# A nanobody against a Flavobacteriaceae acyl carrier protein

The target was an acyl carrier protein from Flavobacteriaceae, a member of the family of small proteins that shuttle growing acyl chains between enzymes. The binding site spanned helices and adjoining loops, where hydrophobic side chains lay among polar and acidic ones.

Target sequence: MDYIKKTIKDFFYEFIEDIELGDEEDYFESGIVNSLFAMQLVLFIEKTFKLQLTGEDLDIKKMNTINAVVELVNKKLEKVGQE

Starting nanobody (VHH) sequence: DVQLVESGGGLVQPGGSLRLSCAASESISGTLFMAWYRQGPGEQRELVAVIFIDGDTKYADSVKGRFTISRDNAKNMVYLLMSNLRPEDTAVYYCNRLRSGPWGQGTQVTVSS

Predicted complex (target, then binder):
Amino acid sequence: MDYIKKTIKDFFYEFIEDIELGDEEDYFESGIVNSLFAMQLVLFIEKTFKLQLTGEDLDIKKMNTINAVVELVNKKLEKVGQE
Amino acid sequence: DVQLVESGGGLVQPGGSLRLSCAASESISGTLFMAWYRQGPGEQRELVAVIFIDGDTKYADSVKGRFTISRDNAKNMVYLLMSNLRPEDTAVYYCNRLRSGPWGQGTQVTVSS
Repeated sequence: MDYIKKTIKDFFYEFIEDIELGDEEDYFESGIVNSLFAMQLVLFIEKTFKLQLTGEDLDIKKMNTINAVVELVNKKLEKVGQE
Repeated sequence: DVQLVESGGGLVQPGGSLRLSCAASESISGTLFMAWYRQGPGEQRELVAVIFIDGDTKYADSVKGRFTISRDNAKNMVYLLMSNLRPEDTAVYYCNRLRSGPWGQGTQVTVSS
């Protein structure tokens, strides 16, 4: 948990200087980030954690907060281990 | 998985216009990226246009300025407005969520005199 969450938060803060973002804060609704950031986040997750995200994963409810992204990554990593 | 049905293709003259429609079986209002792809004869499927959840769009260079992707979340529809069509736009056009399969049947667009 701490490693995945820290890694994701570090990526967020490279984009959103001087703005503190809560772990449950909806960053799409607040307008802090945009759709380009969302694509960059997807690519970052896939490269960093060696995962593939699909269209089902790319849903605002699964990616709209830091905790949601952490949960998505944990879920995908668990599935990789099951195969 | 969401089922997607493409329609609106047909035979059109060079310089003509068509609007393709994509009907989704489930809500797409939360889907971050919707896309149109096409596959020409003997070619691999290529990405044509993407529309983001916030309304931003991206286009392949070959169609930039001629094609417009849009979405209507209330109707679960995605559209591709094609104008100034050229013979090289001839292809089967597919709609999907970005990074998704399986693919629908697509809709044939043929640009010919």

All structures and effects on binding described here were computed, not measured.

The starting binder used all three of its binding loops, or CDRs. In CDR1, L32 nestled among the target's F28, L58, D59, I60 and M63, while F33 lay against the target's A38, M39 and L58. In CDR2, D54 and D56 hydrogen-bonded to the target's S35. In CDR3, R99 formed a salt bridge with the target's E46. Every edit below was made to the binder, and each mutant was built on, and compared with, the best design so far.

## CDR3 beside the target's M39 and G55

The L98I mutant was predicted to bind more weakly than the starting design. In CDR3, L98 had only grazed the target's M39, T54, G55 and L58. Isoleucine is equally large but branches closer to the backbone. The mutant could not be placed reliably on the target, so no contacts were available to explain the decline.

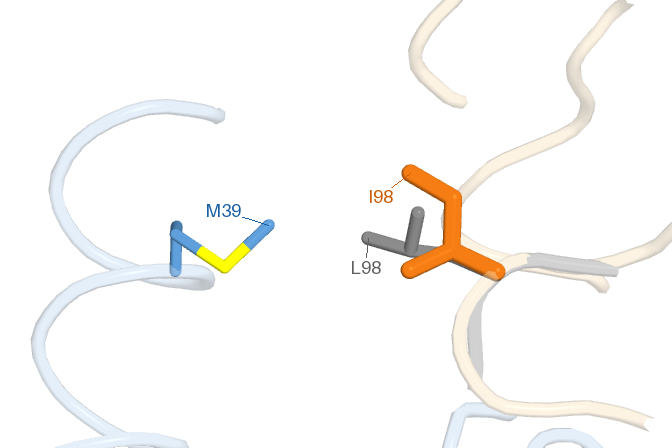
Binder edit L98I beside target M39, with the old side chain in gray, the new one in orange and the target residue in blue. In every panel, a dashed line is a polar contact in that particular model; the text goes by what most predictions agree on, which may be fewer bonds.

S100G, also in CDR3, raised predicted affinity and was carried forward. The serine had hydrogen-bonded to the backbone of the target's G55, whereas glycine only brushed that residue. Losing a bond does not explain a gain, but glycine needs little room and allows unusual backbone angles, which may have helped the loop settle.

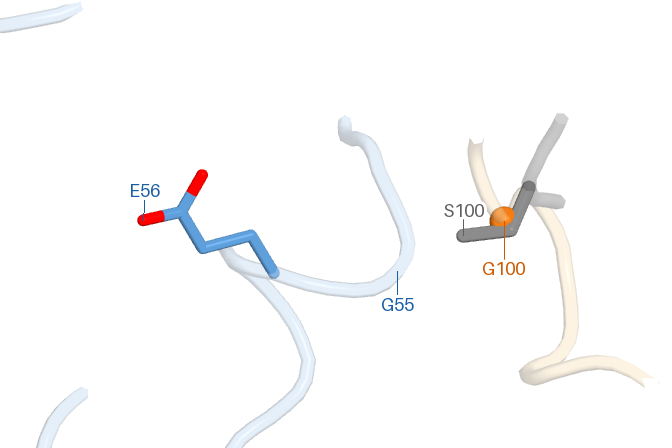
Binder edit S100G with target G55 and E56.

On this new background, L98I left predicted affinity about the same and was not kept. Leucine now rested against the target's M39, and isoleucine leaned on the target's L58 instead, plausibly an even trade of hydrophobic partners.

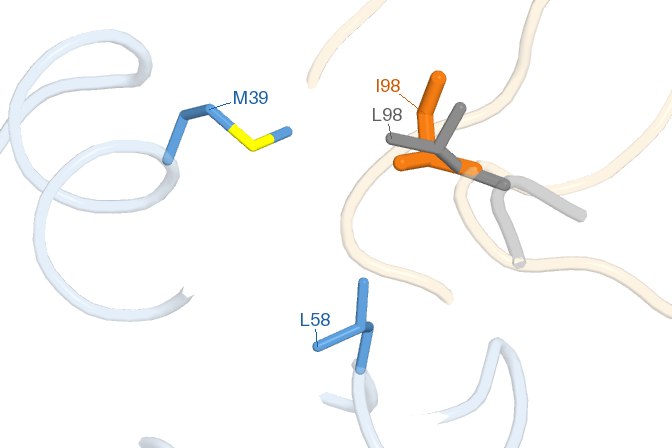
Binder edit L98I with target M39 and L58.

Combining L98T with G100L gave a far poorer predicted binder. The original residues had met the target's M39 and, lightly, G55, but the mutant had no dependable bound arrangement. Threonine offers less hydrophobic surface than leucine, and leucine takes much more room than glycine, so either edit or both could have been responsible.

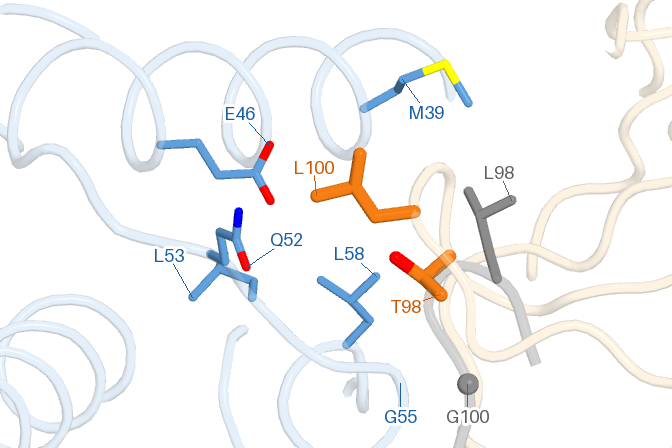
Binder edits L98T and G100L with target M39, E46, Q52, L53, G55 and L58.

## The three loops around the target's S35, I60 and E46

With F52M in CDR2, the modelled interface held roughly steady, and the edit was not adopted. Methionine preserved the phenylalanine's contact with the target's S35 and also reached L36. Nearby, the binder's D54 gained packing against S35 and its K58 against L36, but its D56 lost the hydrogen bond to S35. These changes may have cancelled out.

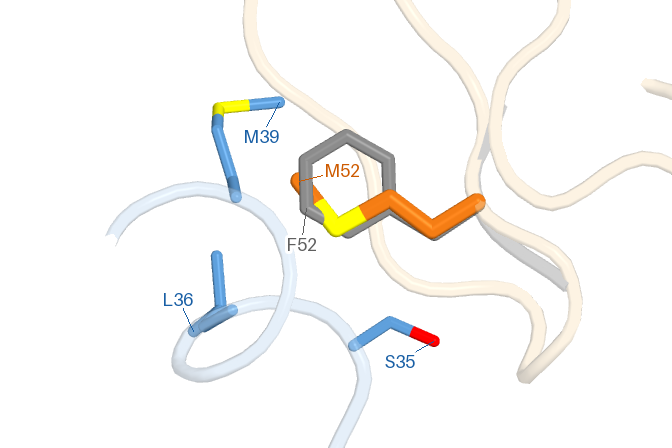
Binder edit F52M with target S35, L36 and M39.

Predicted affinity was lower for G30M in CDR1. The backbone hydrogen bond with the target's I60 survived, and methionine added packing against I60 and neighbouring K61. The contacts therefore did not explain the loss; perhaps the loop depended on glycine's flexibility.

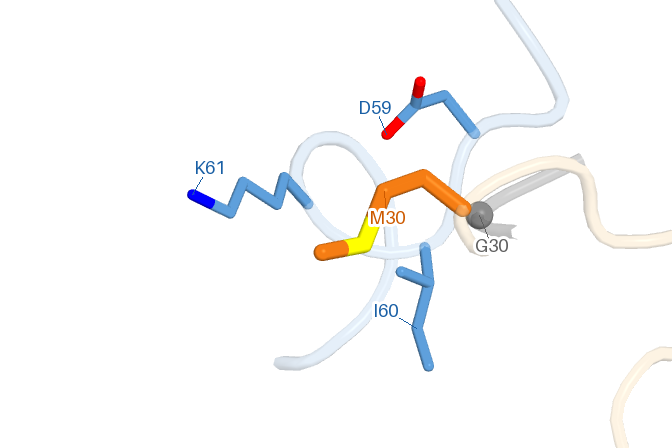
Binder edit G30M with target D59, I60 and K61.

The CDR3 mutant R99N was predicted to bind more weakly. Like arginine, asparagine lay against the target's T54 and shared a backbone hydrogen bond with G55. It replaced the salt bridge to the target's E46 with a hydrogen bond and added another to the backbone of L53. In this design, the neutral bonds apparently did not make up for the long, charged side chain.

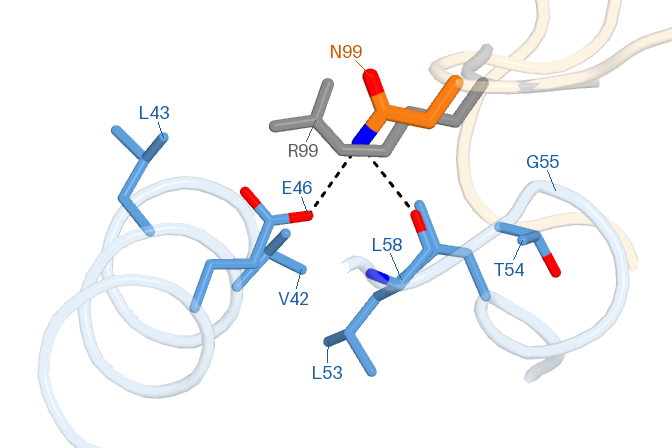
Binder edit R99N with target V42, L43, E46, L53, T54, G55 and L58.

After F33I in CDR1, the modelled interface deteriorated. The aromatic ring had covered the target's A38 and M39, but isoleucine reached only M39. The binder's L32 also lost contact with the target's F28, and its D56 lost the hydrogen bond to the target's S35. The broad ring may thus have both covered hydrophobic surface and helped seat its neighbours.

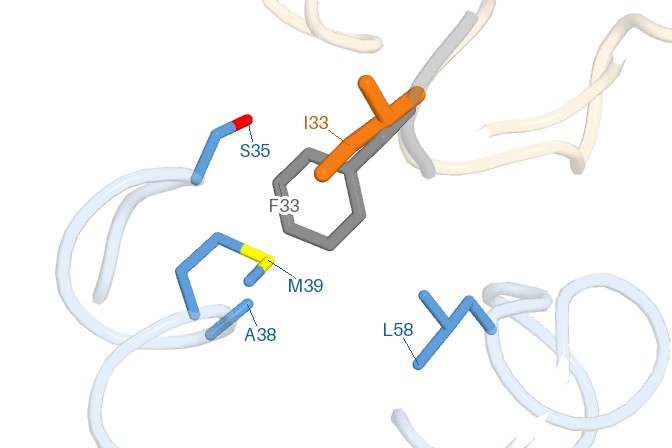
Binder edit F33I with target S35, A38, M39 and L58.

L98G lowered predicted affinity sharply. It removed the CDR3 side chain that had rested on the target's M39, and no trustworthy placement of the binder emerged. Together with the milder isoleucine results, this suggested a need for hydrophobic bulk here, possibly to support the loop itself.

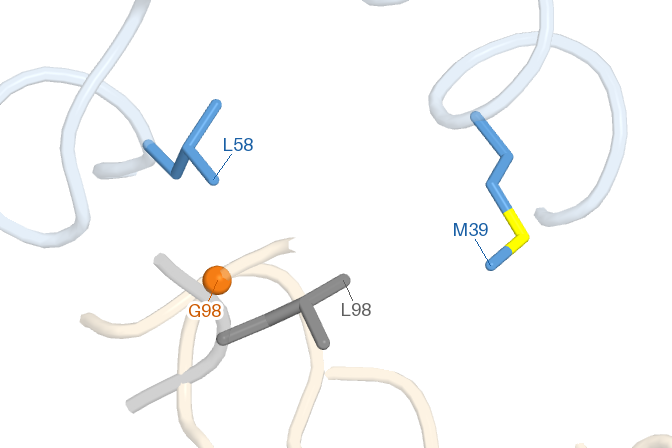
Binder edit L98G with target M39 and L58.

R99H produced a poorer predicted binder. Histidine retained the packing against the target's T54 and the backbone bond with G55, but lost the salt bridge to E46. Being shorter than arginine and mostly uncharged, it was probably a less suitable partner for that glutamate. The best design so far still carried S100G alone.

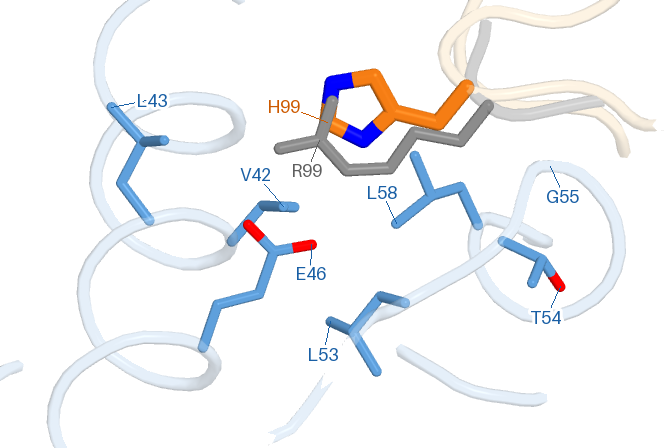
Binder edit R99H with target V42, L43, E46, L53, T54, G55 and L58.

## The target surface from N34 to M39

A mutant pairing S29K in CDR1 with F52G in CDR2 was predicted to bind more tightly, and both edits were kept. Neither serine nor lysine at position 29 made a lasting contact with the target. F52 had pressed against the target's S35, which glycine scarcely reached. The binder's F33 and D54 now packed against S35, while its D56 lost the hydrogen bond there.

Removing the ring may have let those neighbours move closer, and the lysine may have complemented the target's overall negative charge. Neither edit was tried alone, so the credit could not be assigned.

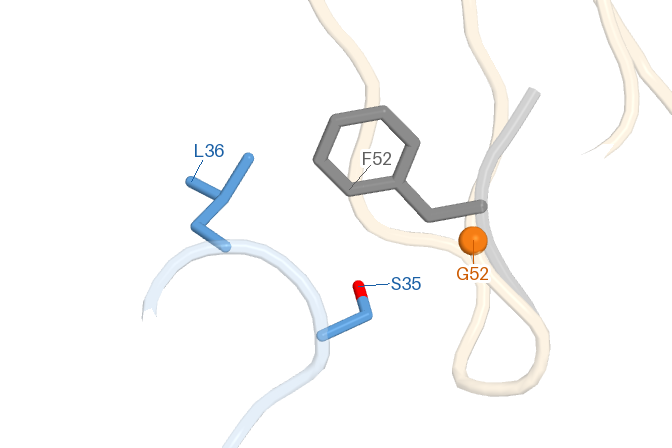
Binder edit F52G with target S35 and L36.

The modelled interface deteriorated greatly with L98R in CDR3. Leucine had packed against the target's M39, whereas arginine merely skimmed M39, G55 and L58, and the binder's R99 lost its contact with the target's L53. Even against an acidic target, a positive charge seemed poorly suited to this hydrophobic spot.

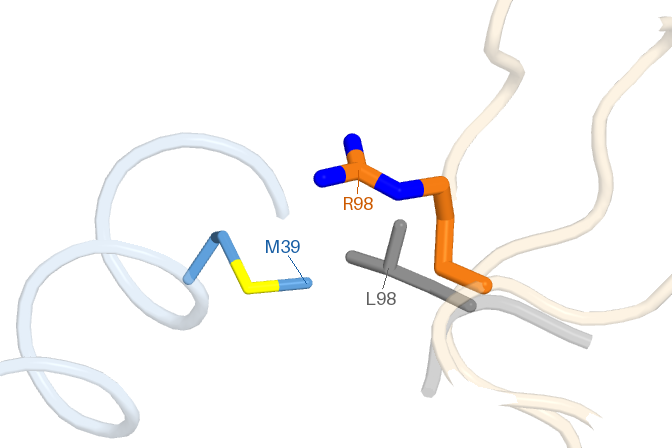
Binder edit L98R with target M39.

D56K in CDR2 gave a better predicted binder, which became the best design so far. The aspartate, no longer bonded to the target's S35, had been resting against L36. Lysine kept that contact and extended to the target's N34. Its longer chain offered more packing surface, and reversing the charge may have eased repulsion from the acidic target, although no new salt bridge appeared.

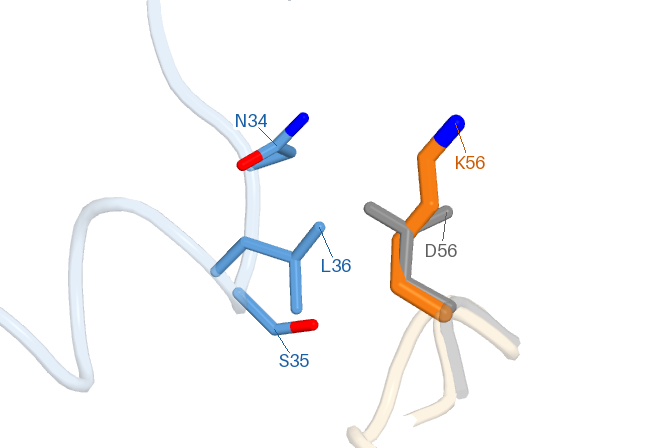
Binder edit D56K with target N34, S35 and L36.

## CDR3 along the target's L53 to L58, and the edge of CDR2

Together, L98I and R99N made little difference to predicted affinity and were not retained. Isoleucine packed against the target's L58, where leucine had only brushed T54, G55 and L58. Asparagine gave up arginine's salt bridge and its packing against the target's L53 and L58, but hydrogen-bonded to E46 and the L53 backbone. This mutant alone could not show whether the edits offset each other or were each neutral.

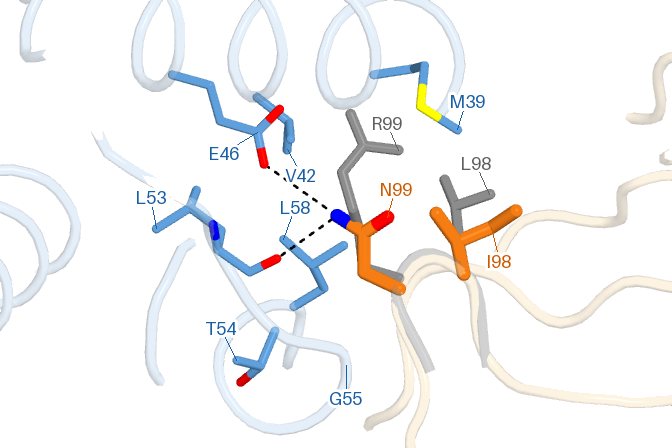
Binder edits L98I and R99N with target M39, V42, E46, L53, T54, G55 and L58.

The T57S mutant was predicted to bind about as tightly as the best design so far, so threonine stayed. Both residues made only glancing contact with the target's L36, suggesting that threonine's extra methyl group did little at this edge of CDR2.

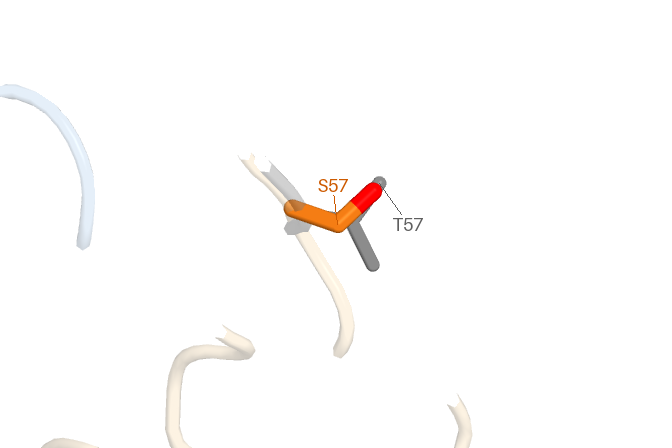
Binder edit T57S, with no target residue near enough to be drawn.

Predicted affinity was far lower with G100K. Lysine, like glycine, hardly touched the target's G55, so the contacts offered no explanation. A need for a tiny, flexible residue in this part of CDR3 would fit the result, as well as glycine's advantage over serine and the decline of the double mutant containing G100L.

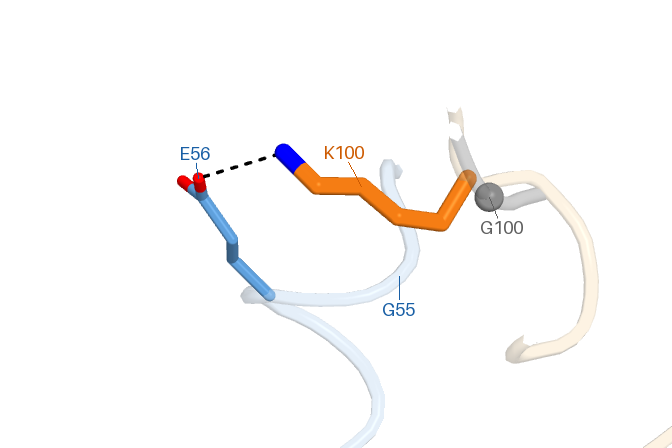
Binder edit G100K with target G55 and E56.

R97Q in CDR3 yielded a comparable predicted binder and was set aside. Glutamine lay against the target's G55 just as arginine had, which suggested that the contact did not require a charge.

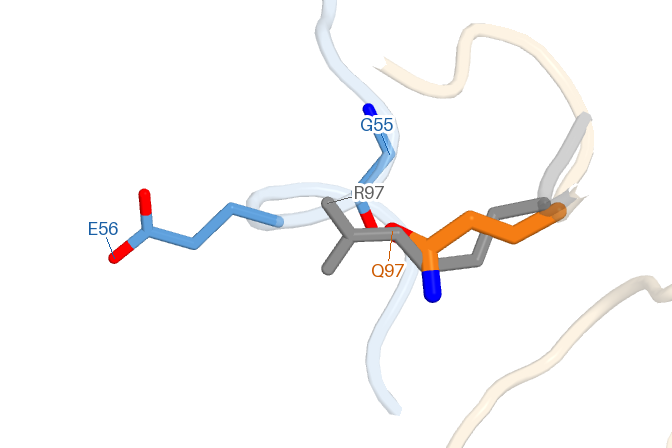
Binder edit R97Q with target G55 and E56.

Tried alone on the best design so far, L98I left predicted affinity essentially unchanged and was not kept. Leucine's light touches on the target's T54, G55 and L58 gave way to firmer packing against L58, while the binder's V50 lost contact with the target's M39. The gain and loss may have balanced.

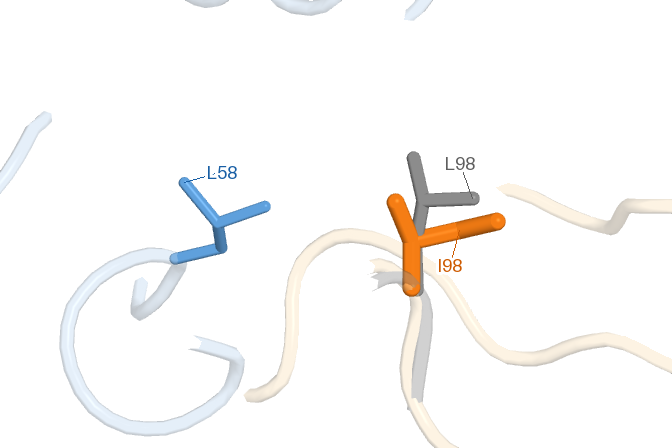
Binder edit L98I with target L58.

With R99N alone, the modelled interface neither improved nor deteriorated appreciably, and arginine remained. Asparagine lost the salt bridge to the target's E46 and the packing against L53 and L58, but bonded to the L53 backbone and preserved the T54 and G55 contacts. The salt bridge thus appeared dispensable here. The contacts did not reveal why the same edit had been costly earlier, though the added lysines may have made one positive charge easier to spare.

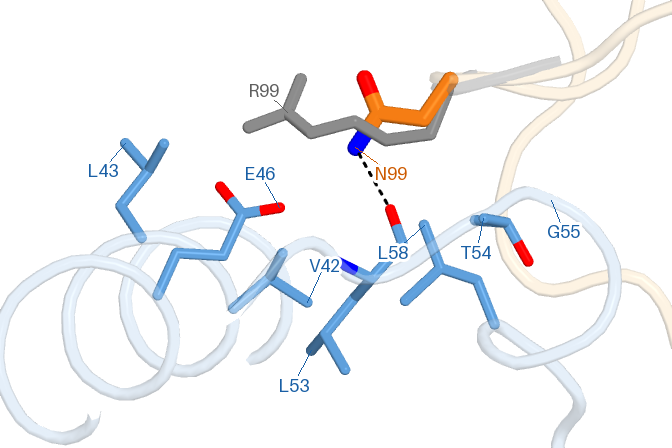
Binder edit R99N with target V42, L43, E46, L53, T54, G55 and L58.

## The whole interface

The best design overall carried S29K, F52G, D56K and S100G. It was predicted to bind far more tightly than the starting nanobody, with moderate confidence in the modelled interface.

Final sequence: DVQLVESGGGLVQPGGSLRLSCAASESIKGTLFMAWYRQGPGEQRELVAVIGIDGKTKYADSVKGRFTISRDNAKNMVYLLMSNLRPEDTAVYYCNRLRGGPWGQGTQVTVSS

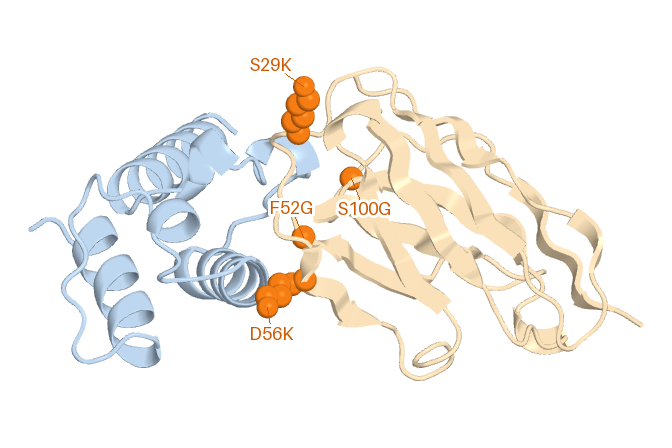
The final complex, with the target in pale blue, the binder in pale orange and the side chains that differ from the start as orange spheres.

The predictions favored a hydrophobic centre in CDR1, with L32 among the target's F28, L58, I60 and M63, and aromatic F33 over the target's S35, A38 and M39. Backbone hydrogen bonds joined the binder's G30, L32 and R99 to the target's I60, L58 and G55, respectively, while the binder's D54 bonded to S35. L32 and D54 were never edited, so their importance was inferred from contacts alone.

Around that centre, the predictions favored glycine at binder positions 30 and 100, lysine at 56, and the pairing of lysine at 29 with glycine at 52. Position 98 called for a bulky aliphatic residue, most dependably leucine. Arginine was the most consistent choice at 99, although asparagine matched it in the final background. Positions 57 and 97 tolerated the polar replacements tried.

The changes to avoid, by these predictions, were large side chains at binder positions 30 and 100, isoleucine in place of the ring at 33, glycine or arginine at 98, and histidine at 99. Added positive charge appeared to suit this acidic target only where it spared the binder's hydrophobic packing and flexible glycines.